Mutational analysis of a minibinder against an Alistipes DUF3876 protein

The target is a DUF3876 domain-containing protein from Alistipes.

Target sequence: MHGRDNGTDSAQELHRWFDMREAAGVWRSREGSPAVRIFHNDTRKKGGYLIEVAYDRKTVLRRPIRHLWGNIRYFDLWGRIVLFYDAGRDVLTLAGYGDYYREEE

Starting minibinder sequence: MLSKKIKKYLKKMAKIAKKGGKNMAKQIKIVKKIIKNKKAIKELKKVKKDPEKAIKILKKYLKKYNLSESETNQALAILLAVIAIILQ

Here is the predicted structure of the unmutated complex.
């Protein structure tokens, strides 16, 4: 937390928003929601990020992560699921599914 | 009629959360109060869909409800999806 208050390399203001690279990884709920994995789509030159929602070993849904208003991230499942990453706590939040904690390793 | 889409979304959100063992009635009630607040909506319209400014405004209104950090994050995430519908 303390090192984050050091300034930027330029006069450019640093976003308090998160970079999708920061949210990449495997995330587990402590409340029974299905695990999710966020990763970059390396199969395309300008690929975006994907989220996989793992209900069980045989049921894994994969969806593109899209932007609303440039920086609000969401994916479509039964409806629009907004996602939010808090870098200070390293917690990923999915609307309706709760908070997720990064899987160690 | 105008809010039918939002009511449907919030009902489904509550149902999905309940299936996961979560009770989000508190957060959804607060979301409903904020989207019915004409002053809040007027402020949100002024920021021309700037997500950082929208988040600051929403956090200001959420402070009144003394929510935990987890509850605040859920309410905020739901609000962002709903506000996007309202401001289209």
């Amino acid at each position: 937390m303390h090192g984050r208050d050091n300034g930027t390399d330029s006069a450019q203001e640093l976003h308090r928003w998160f970079d999708m690279r920061e949210a990449a990884g495997v995330w587990r709920s402590r409340e029974g929601s299905p695990a999710v994995r966020i990763f970059h789509n390396d199969t395309r030159k300008k690929g975006g990020y994907l989220i996989e929602v793992a209900y069980d070993r045989k049921t894994v849904l994969r969806r593109p992560i899209r932007h609303l208003w440039g920086n609000i991230r969401y994916f479509d499942l039964w409806g629009r699921i907004v996602l939010f990453y808090d870098a200070g706590r390293d917690v990923l939040t999915l609307a309706g599914y709760g908070d997720y904690y990064r899987e160690e390793e | 009629m105008l809010s039918k889409k939002i009511k449907k979304y919030l009902k489904k959100m509550a149902k999905i959360a309940k299936k996961g063992g979560k009770n989000m009635a508190k957060q959804i009630k607060i979301v409903k109060k904020i989207i019915k607040n004409k002053k809040a909506i007027k402020e949100l319209k002024k920021v021309k869909k700037d997500p950082e400014k929208a988040i600051k405004i929403l956090k200001k209104y959420l402070k009144k409800y003394n929510l935990s950090e987890s509850e605040t994050n859920q309410a905020l995430a739901i609000l962002l999806a709903v506000i996007a519908i309202i401001l289209q």

All structures and changes in binding described here are computational predictions, not measurements.

In trial 1, as a result of I78L, much predicted affinity toward the target is lost relative to the starting design, which remains the baseline. Binder Ile78, in helix 5, only grazes target Ala95, and leucine holds no stable contact. In binder helix 1, Tyr9, Lys12 and Met13 all lose their packing against target Trp78, while Met13 picks up target Ile81. Since the two side chains differ only in branching, the shape of position 78 may help set how the binder's helices meet the target.

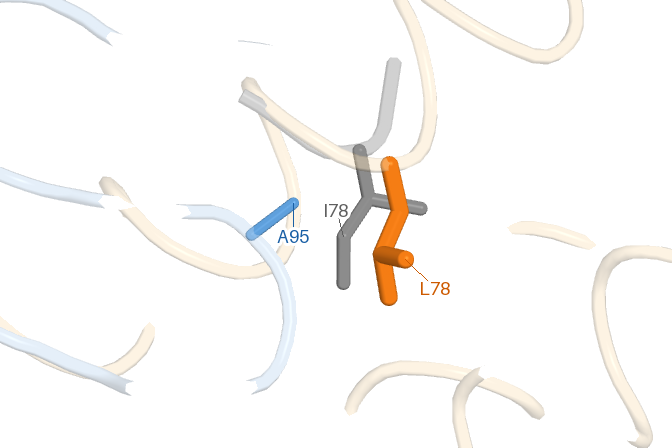
Binder mutation I78L beside target Ala95, with the old side chain in gray, the new one in orange and the target in blue. Dashes in these pictures mark polar contacts in a single prediction; the text follows the consensus of the predictions, so the two can differ.

Introduced into the baseline in trial 2, I16L+I78R produces a large loss in predicted binding. Binder Ile16, in helix 1, originally rests against target Trp78 and Tyr97, but the variant cannot be placed reliably on the target, so its contacts are unknown. A long, charged arginine may fit poorly where even leucine is unfavorable, although the two mutations cannot be assessed separately.

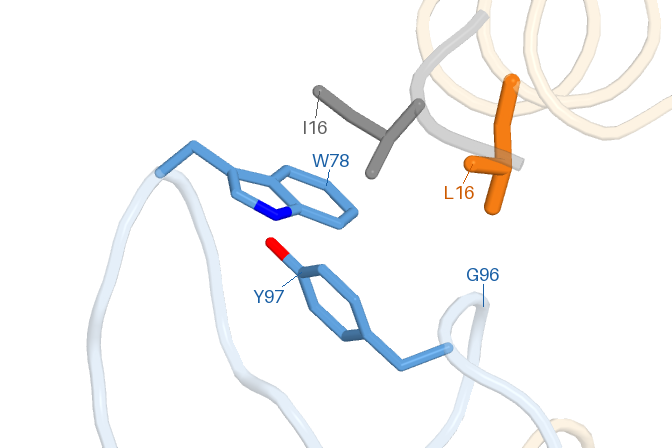
I16L with target Trp78, Gly96 and Tyr97, the variant superposed on the earlier design's pose.

Trial 3 evaluates E52N+S70N, and the computed verdict is detrimental. Binder position 52, in helix 4, shifts its marginal contacts from target Arg16 and Trp17 to His15 and Asn71. In helix 5, the hydrogen bond from binder Ser70 to target Asp99 gives way to one from Asn70 to target Glu31. Binder Lys48, Pro51 and Ala54 gain contacts around target Trp69 and Gly70, but binder Tyr9, Lys12 and Met13 again leave target Trp78. This suggests a shift toward one tryptophan at the expense of the other, which cannot be assigned to either mutation alone.

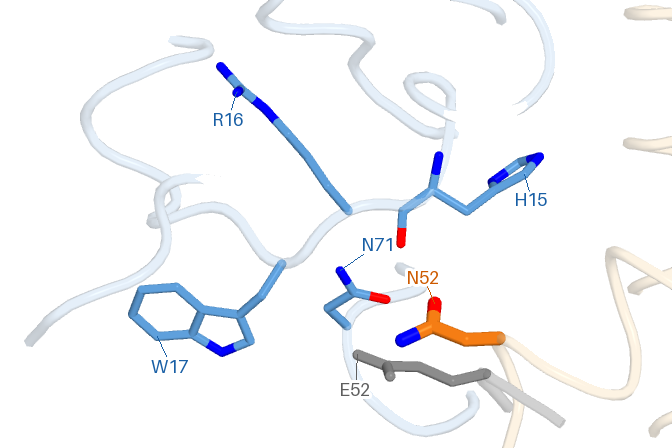
E52N with target His15, Arg16, Trp17 and Asn71.

In trial 4, the prediction for A17Y is a large loss in affinity. Binder position 17, in helix 1, brushes target Gly96 as either alanine or tyrosine. Binder Lys22, in the loop that follows, stops packing against target Tyr97, while binder Ala54 gains target Trp69. The aromatic ring thus adds bulk without adding a contact of its own, and it may crowd the end of the helix.

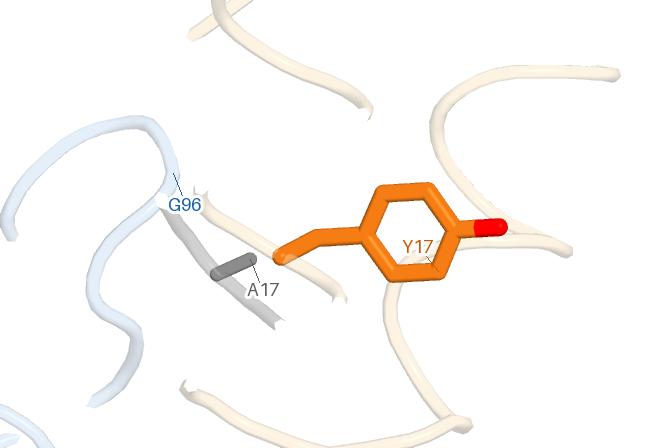
A17Y near target Gly96, with the old binder superposed on the new pose.

In trial 5, predicted affinity after A17G stands above that of the baseline, and the mutation is carried forward. Glycine keeps the same faint contact with target Gly96, and binder Lys22 loses its hydrogen bond to target Ser33, so the contacts do not explain the gain. The order of glycine over alanine over tyrosine nevertheless suggests that space is limited here, enough to outweigh the usual cost of glycine in a helix.

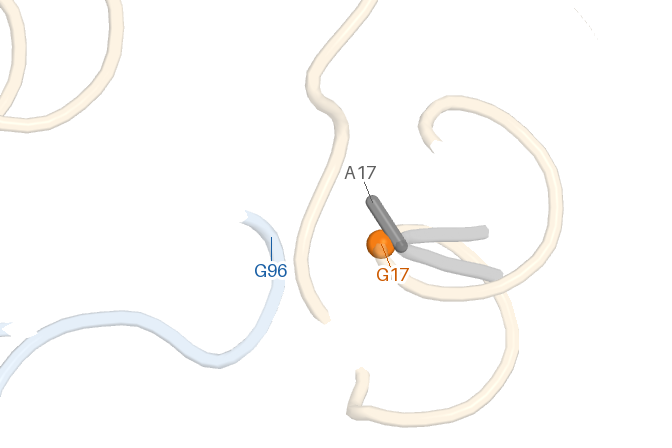
A17G near target Gly96.

As a result of Q74Y in trial 6, modelled affinity falls steeply. Binder Gln74, in helix 5, forms hydrogen bonds with the backbone of target Leu94 and Gly96 and lies against Ala95 between them. With tyrosine, no dependable bound arrangement emerges. A glutamine amide can both donate and accept hydrogen bonds along an exposed backbone, and a large, rigid ring probably cannot reproduce that geometry.

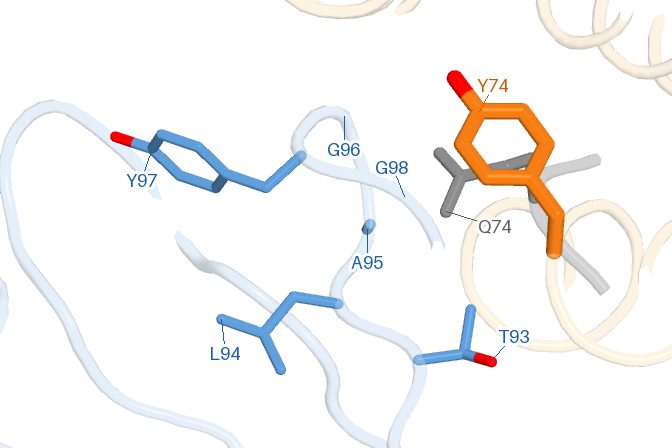
Q74Y beside the target segment from Thr93 to Gly98.

Introduced into the baseline in trial 7, L87P produces a large loss in computed binding. Binder Leu87, near the end of helix 5, packs against target Trp69, whereas proline has no persistent partner. Binder Tyr9 and Met13 also lose contact with target Trp78. Proline offers less nonpolar reach and lacks the backbone amide hydrogen used in a helix, so it plausibly both removes a contact and distorts the helix terminus.

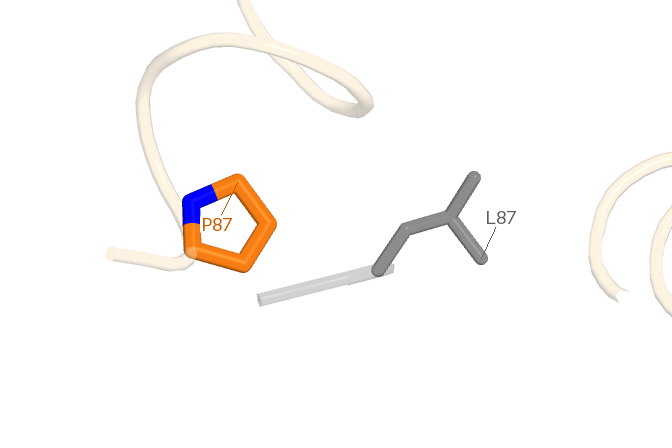
L87P, with the old binder superposed on the new pose and no target residue near enough to be drawn.

Trial 8 evaluates E69R+Q74M, both in helix 5, and the predicted effect is detrimental. Binder Glu69 forms a salt bridge with target Arg89 while lying near the like-charged target Asp86. Arginine reverses the arrangement, pairing with Asp86 and sitting against the like-charged Arg89. Binder Met74 contacts target Ala95 and Gly98 but lacks the backbone hydrogen bonds made by glutamine. Because either residue at position 69 meets both attraction and repulsion, the missing hydrogen bonds are the likelier cause, though the trial does not isolate them.

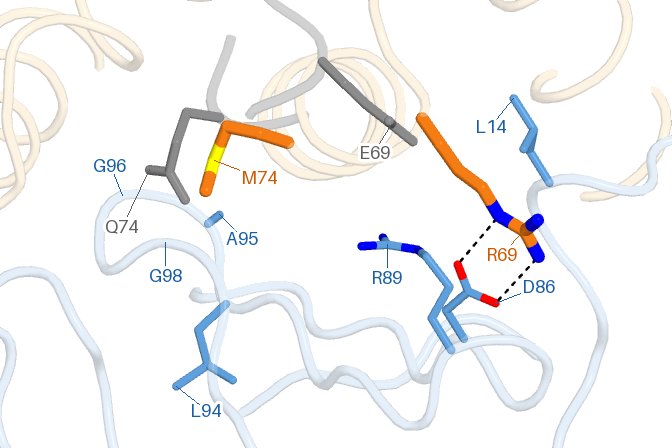
E69R+Q74M with nearby target residues, including Asp86, Arg89, Leu94, Ala95, Gly96 and Gly98.

In trial 9, the prediction for I16V+K19R is a gain in affinity, and both helix 1 mutations join A17G in the baseline. Binder Val16 touches target Trp78, Gly96 and Tyr97, just as isoleucine does in the preceding baseline, preserving a branched nonpolar surface against the aromatic rings. Binder Lys19 has no regular target contact, while arginine just reaches target Gly32. Elsewhere, binder Tyr9 gains target Gly79, and binder Glu69 loses its packing against target Arg89 but keeps the salt bridge. These small changes do not reveal which mutation is responsible.

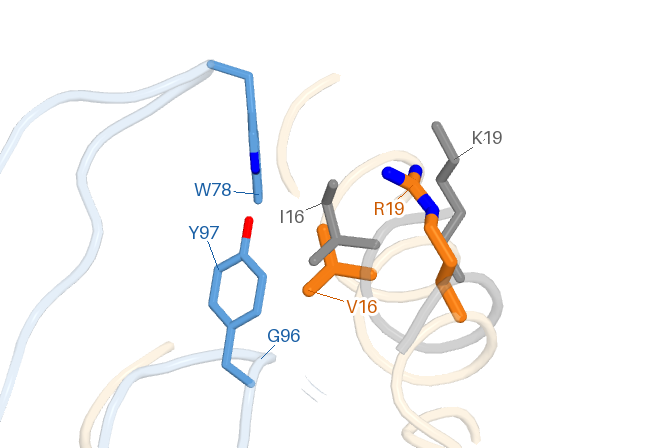
I16V+K19R with target Trp78, Gly96 and Tyr97.

In trial 10, computed affinity after G20N stands about level with that of the baseline, and the mutation is not retained. Binder Gly20, in helix 1, skims target Glu31, Gly32 and Ser33. Asparagine instead forms a hydrogen bond to the backbone of target Gly96 and leans on Tyr97. Binder Met13 and Val16 gain target Ile81, and binder Tyr9 gains packing against target Arg80. However, Tyr9 leaves target Trp78 and Gly79, and binder Lys12 also leaves Trp78, so the gains and losses appear to cancel.

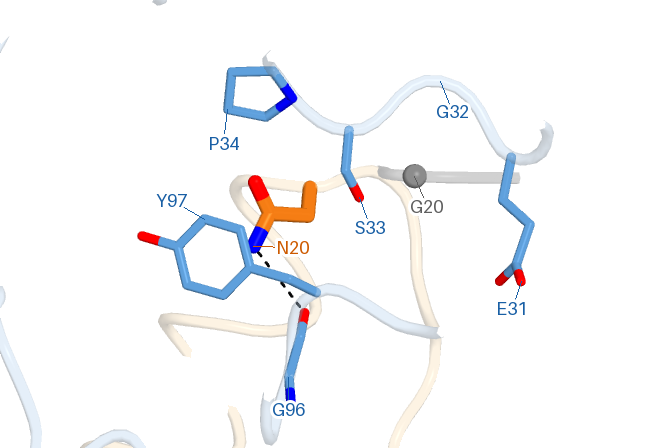
G20N with target Glu31 to Pro34, Gly96 and Tyr97.

As a result of V16F+G20S in trial 11, predicted affinity is lost. Binder Phe16 retains target Trp78 but gives up Gly96 and Tyr97, and binder Ser20 makes only glancing contact with target Glu31 and Gly32. Binder Tyr9 moves its packing from target Trp78 to Arg80, and binder Lys12 gains a hydrogen bond to the Trp78 backbone. Phenylalanine may be too large to settle between the target's aromatic residues as valine does, although the serine could also contribute.

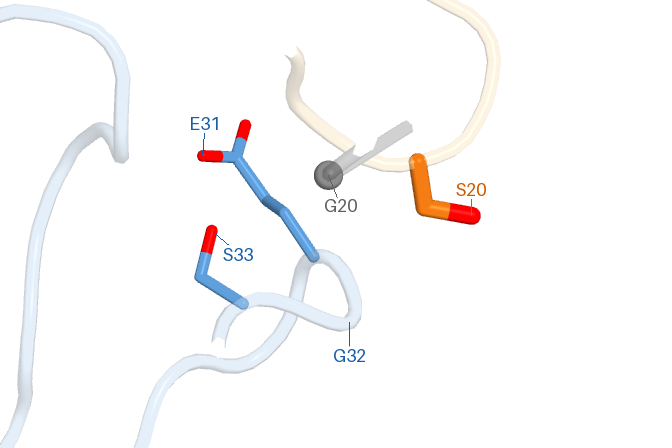
G20S with target Glu31, Gly32 and Ser33.

Introduced into the baseline in trial 12, K12Q produces a loss in modelled binding. Binder position 12, in helix 1, lies against target Trp78 with either side chain, and binder Glu69 regains packing against target Arg89, so the contacts alone do not account for the result. One possibility is that the positive charge and longer aliphatic stem of lysine suit the electron-rich indole ring better than a neutral amide does.

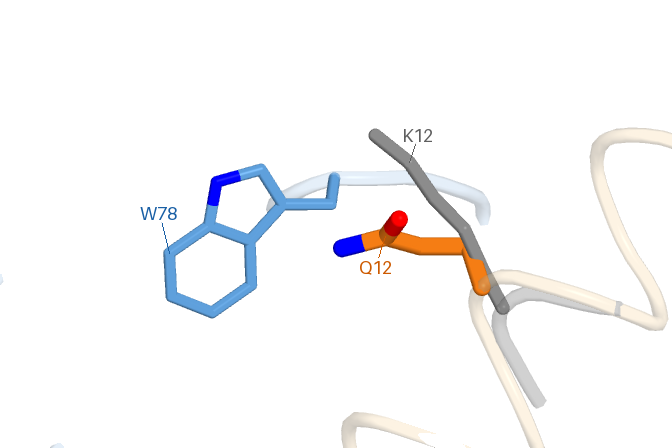
K12Q beside target Trp78.

Trial 13 evaluates K63R+I86V, and the computed verdict is detrimental. Neither binder position 63, in helix 4, nor position 86, in helix 5, engages the target consistently before or after mutation. The only contact lost is between binder Tyr9 and target Gly79. The cause is unclear, but these conservative mutations may act indirectly through the binder's own packing or helix stability.

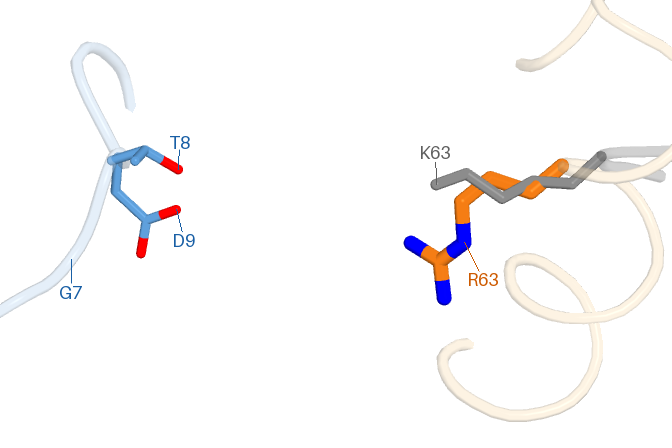
K63R with target Gly7, Thr8 and Asp9.

In trial 14, the prediction for I55F+A84L is a loss in affinity. Binder Ile55, in helix 4, has no lasting target contact, whereas phenylalanine reaches target Trp17 and Phe84. In helix 5, binder Ala84 touches target Leu68, and leucine extends this to Trp69. Binder Glu69 also regains packing against target Arg89. The added contacts do not explain the loss, though the larger side chains may strain an already close fit.

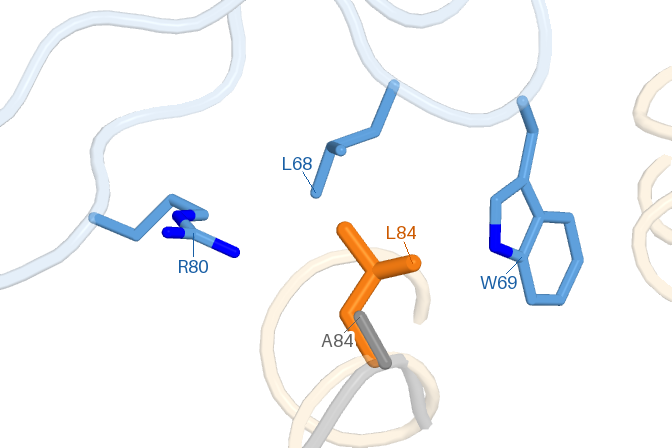
A84L with target Leu68, Trp69 and Arg80.

In trial 15, predicted affinity after V16E stands below that of the baseline. Binder Glu16 keeps target Trp78 but loses the contacts that valine makes with target Gly96 and Tyr97. A carboxylate is costly to remove from water and probably finds little compensation on this aromatic surface. Phenylalanine loses the same contacts in trial 11, suggesting that position 16 needs compact shape as well as nonpolar character.

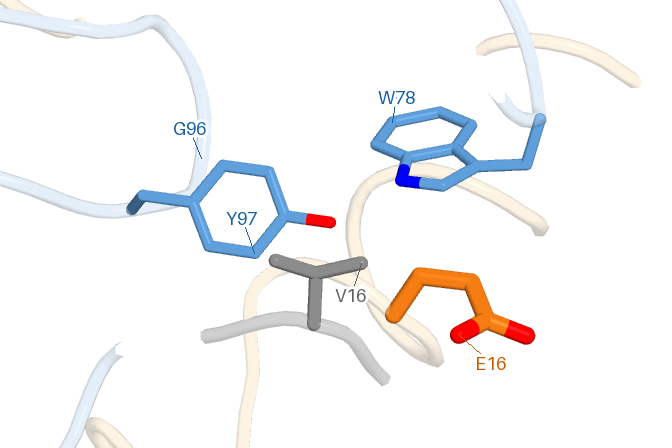
V16E with target Trp78, Gly96 and Tyr97.

As a result of V16I+P51A in trial 16, predicted affinity is essentially neither gained nor lost, and the baseline is unchanged. Binder Ile16 meets target Trp78, Gly96 and Tyr97, as valine does. In helix 4, binder Pro51 contacts target Trp69 and Ile72, while alanine keeps only Ile72. Both mutations may be tolerated, or their effects may offset each other, so a preference for valine over isoleucine is not established.

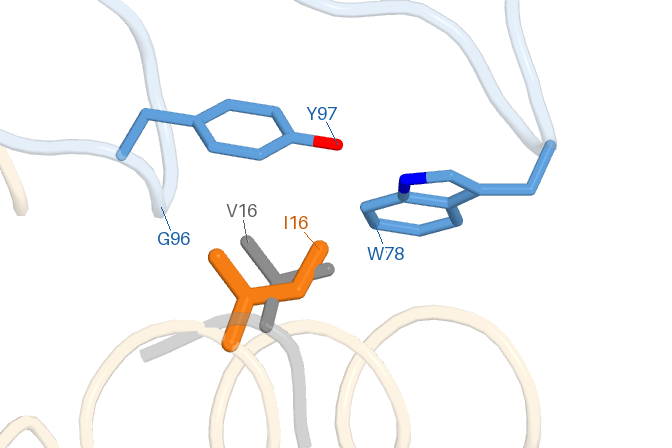
V16I with target Trp78, Gly96 and Tyr97.

The best design overall is the baseline established in trial 9. It carries I16V+A17G+K19R, all in helix 1, and is predicted to bind better than the starting design, with a confidently modelled interface.

Final minibinder sequence: MLSKKIKKYLKKMAKVGKRGGKNMAKQIKIVKKIIKNKKAIKELKKVKKDPEKAIKILKKYLKKYNLSESETNQALAILLAVIAIILQ

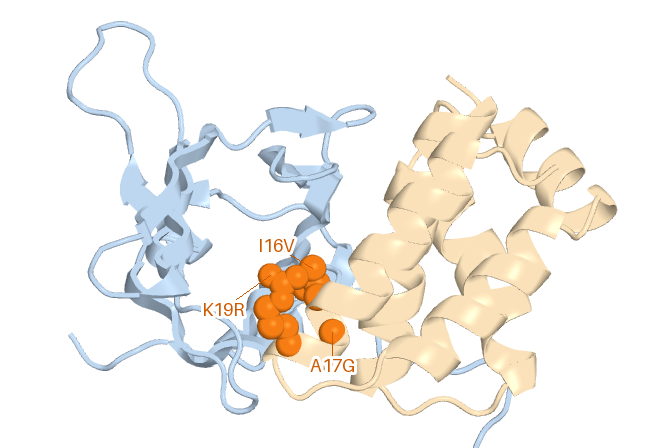
The whole final complex, with the target in pale blue, the binder in pale orange and the side chains changed by I16V+A17G+K19R as orange spheres.

The predictions favor a binder that engages this target mainly through helices 1 and 5. In helix 1, binder Tyr9, Lys12, Met13 and Val16 gather around target Trp78, with Val16 also reaching target Gly96 and Tyr97. Lysine is preferred to glutamine at position 12, a compact, branched nonpolar residue such as valine or isoleucine suits position 16, and glycine is the best residue tried at position 17. Binder Arg19 belongs to the favored combination, although its separate contribution is unknown.

In helix 5, the predictions favor glutamine at position 74 for hydrogen bonding to the target backbone, isoleucine at position 78, and leucine over proline at position 87, against target Trp69. Binder Leu76, Ala77, Leu80, Ile83 and Ala84 cover the nonpolar surface that includes target Leu68, Trp69, Ile72, Val82 and Phe84. Binder Lys22, Glu69 and Ser70 add polar links to target Glu31, Arg89 and Asp99, respectively. The roles of these last two groups rest on the modelled structure, since none of their members is mutated alone.

The predictions disfavor bulk at position 17, negative charge and probably a large ring at position 16, and loss of the amide at position 74. Mutations that pull helix 1 away from target Trp78 usually fare poorly, and adding contacts through larger side chains does not by itself raise predicted affinity.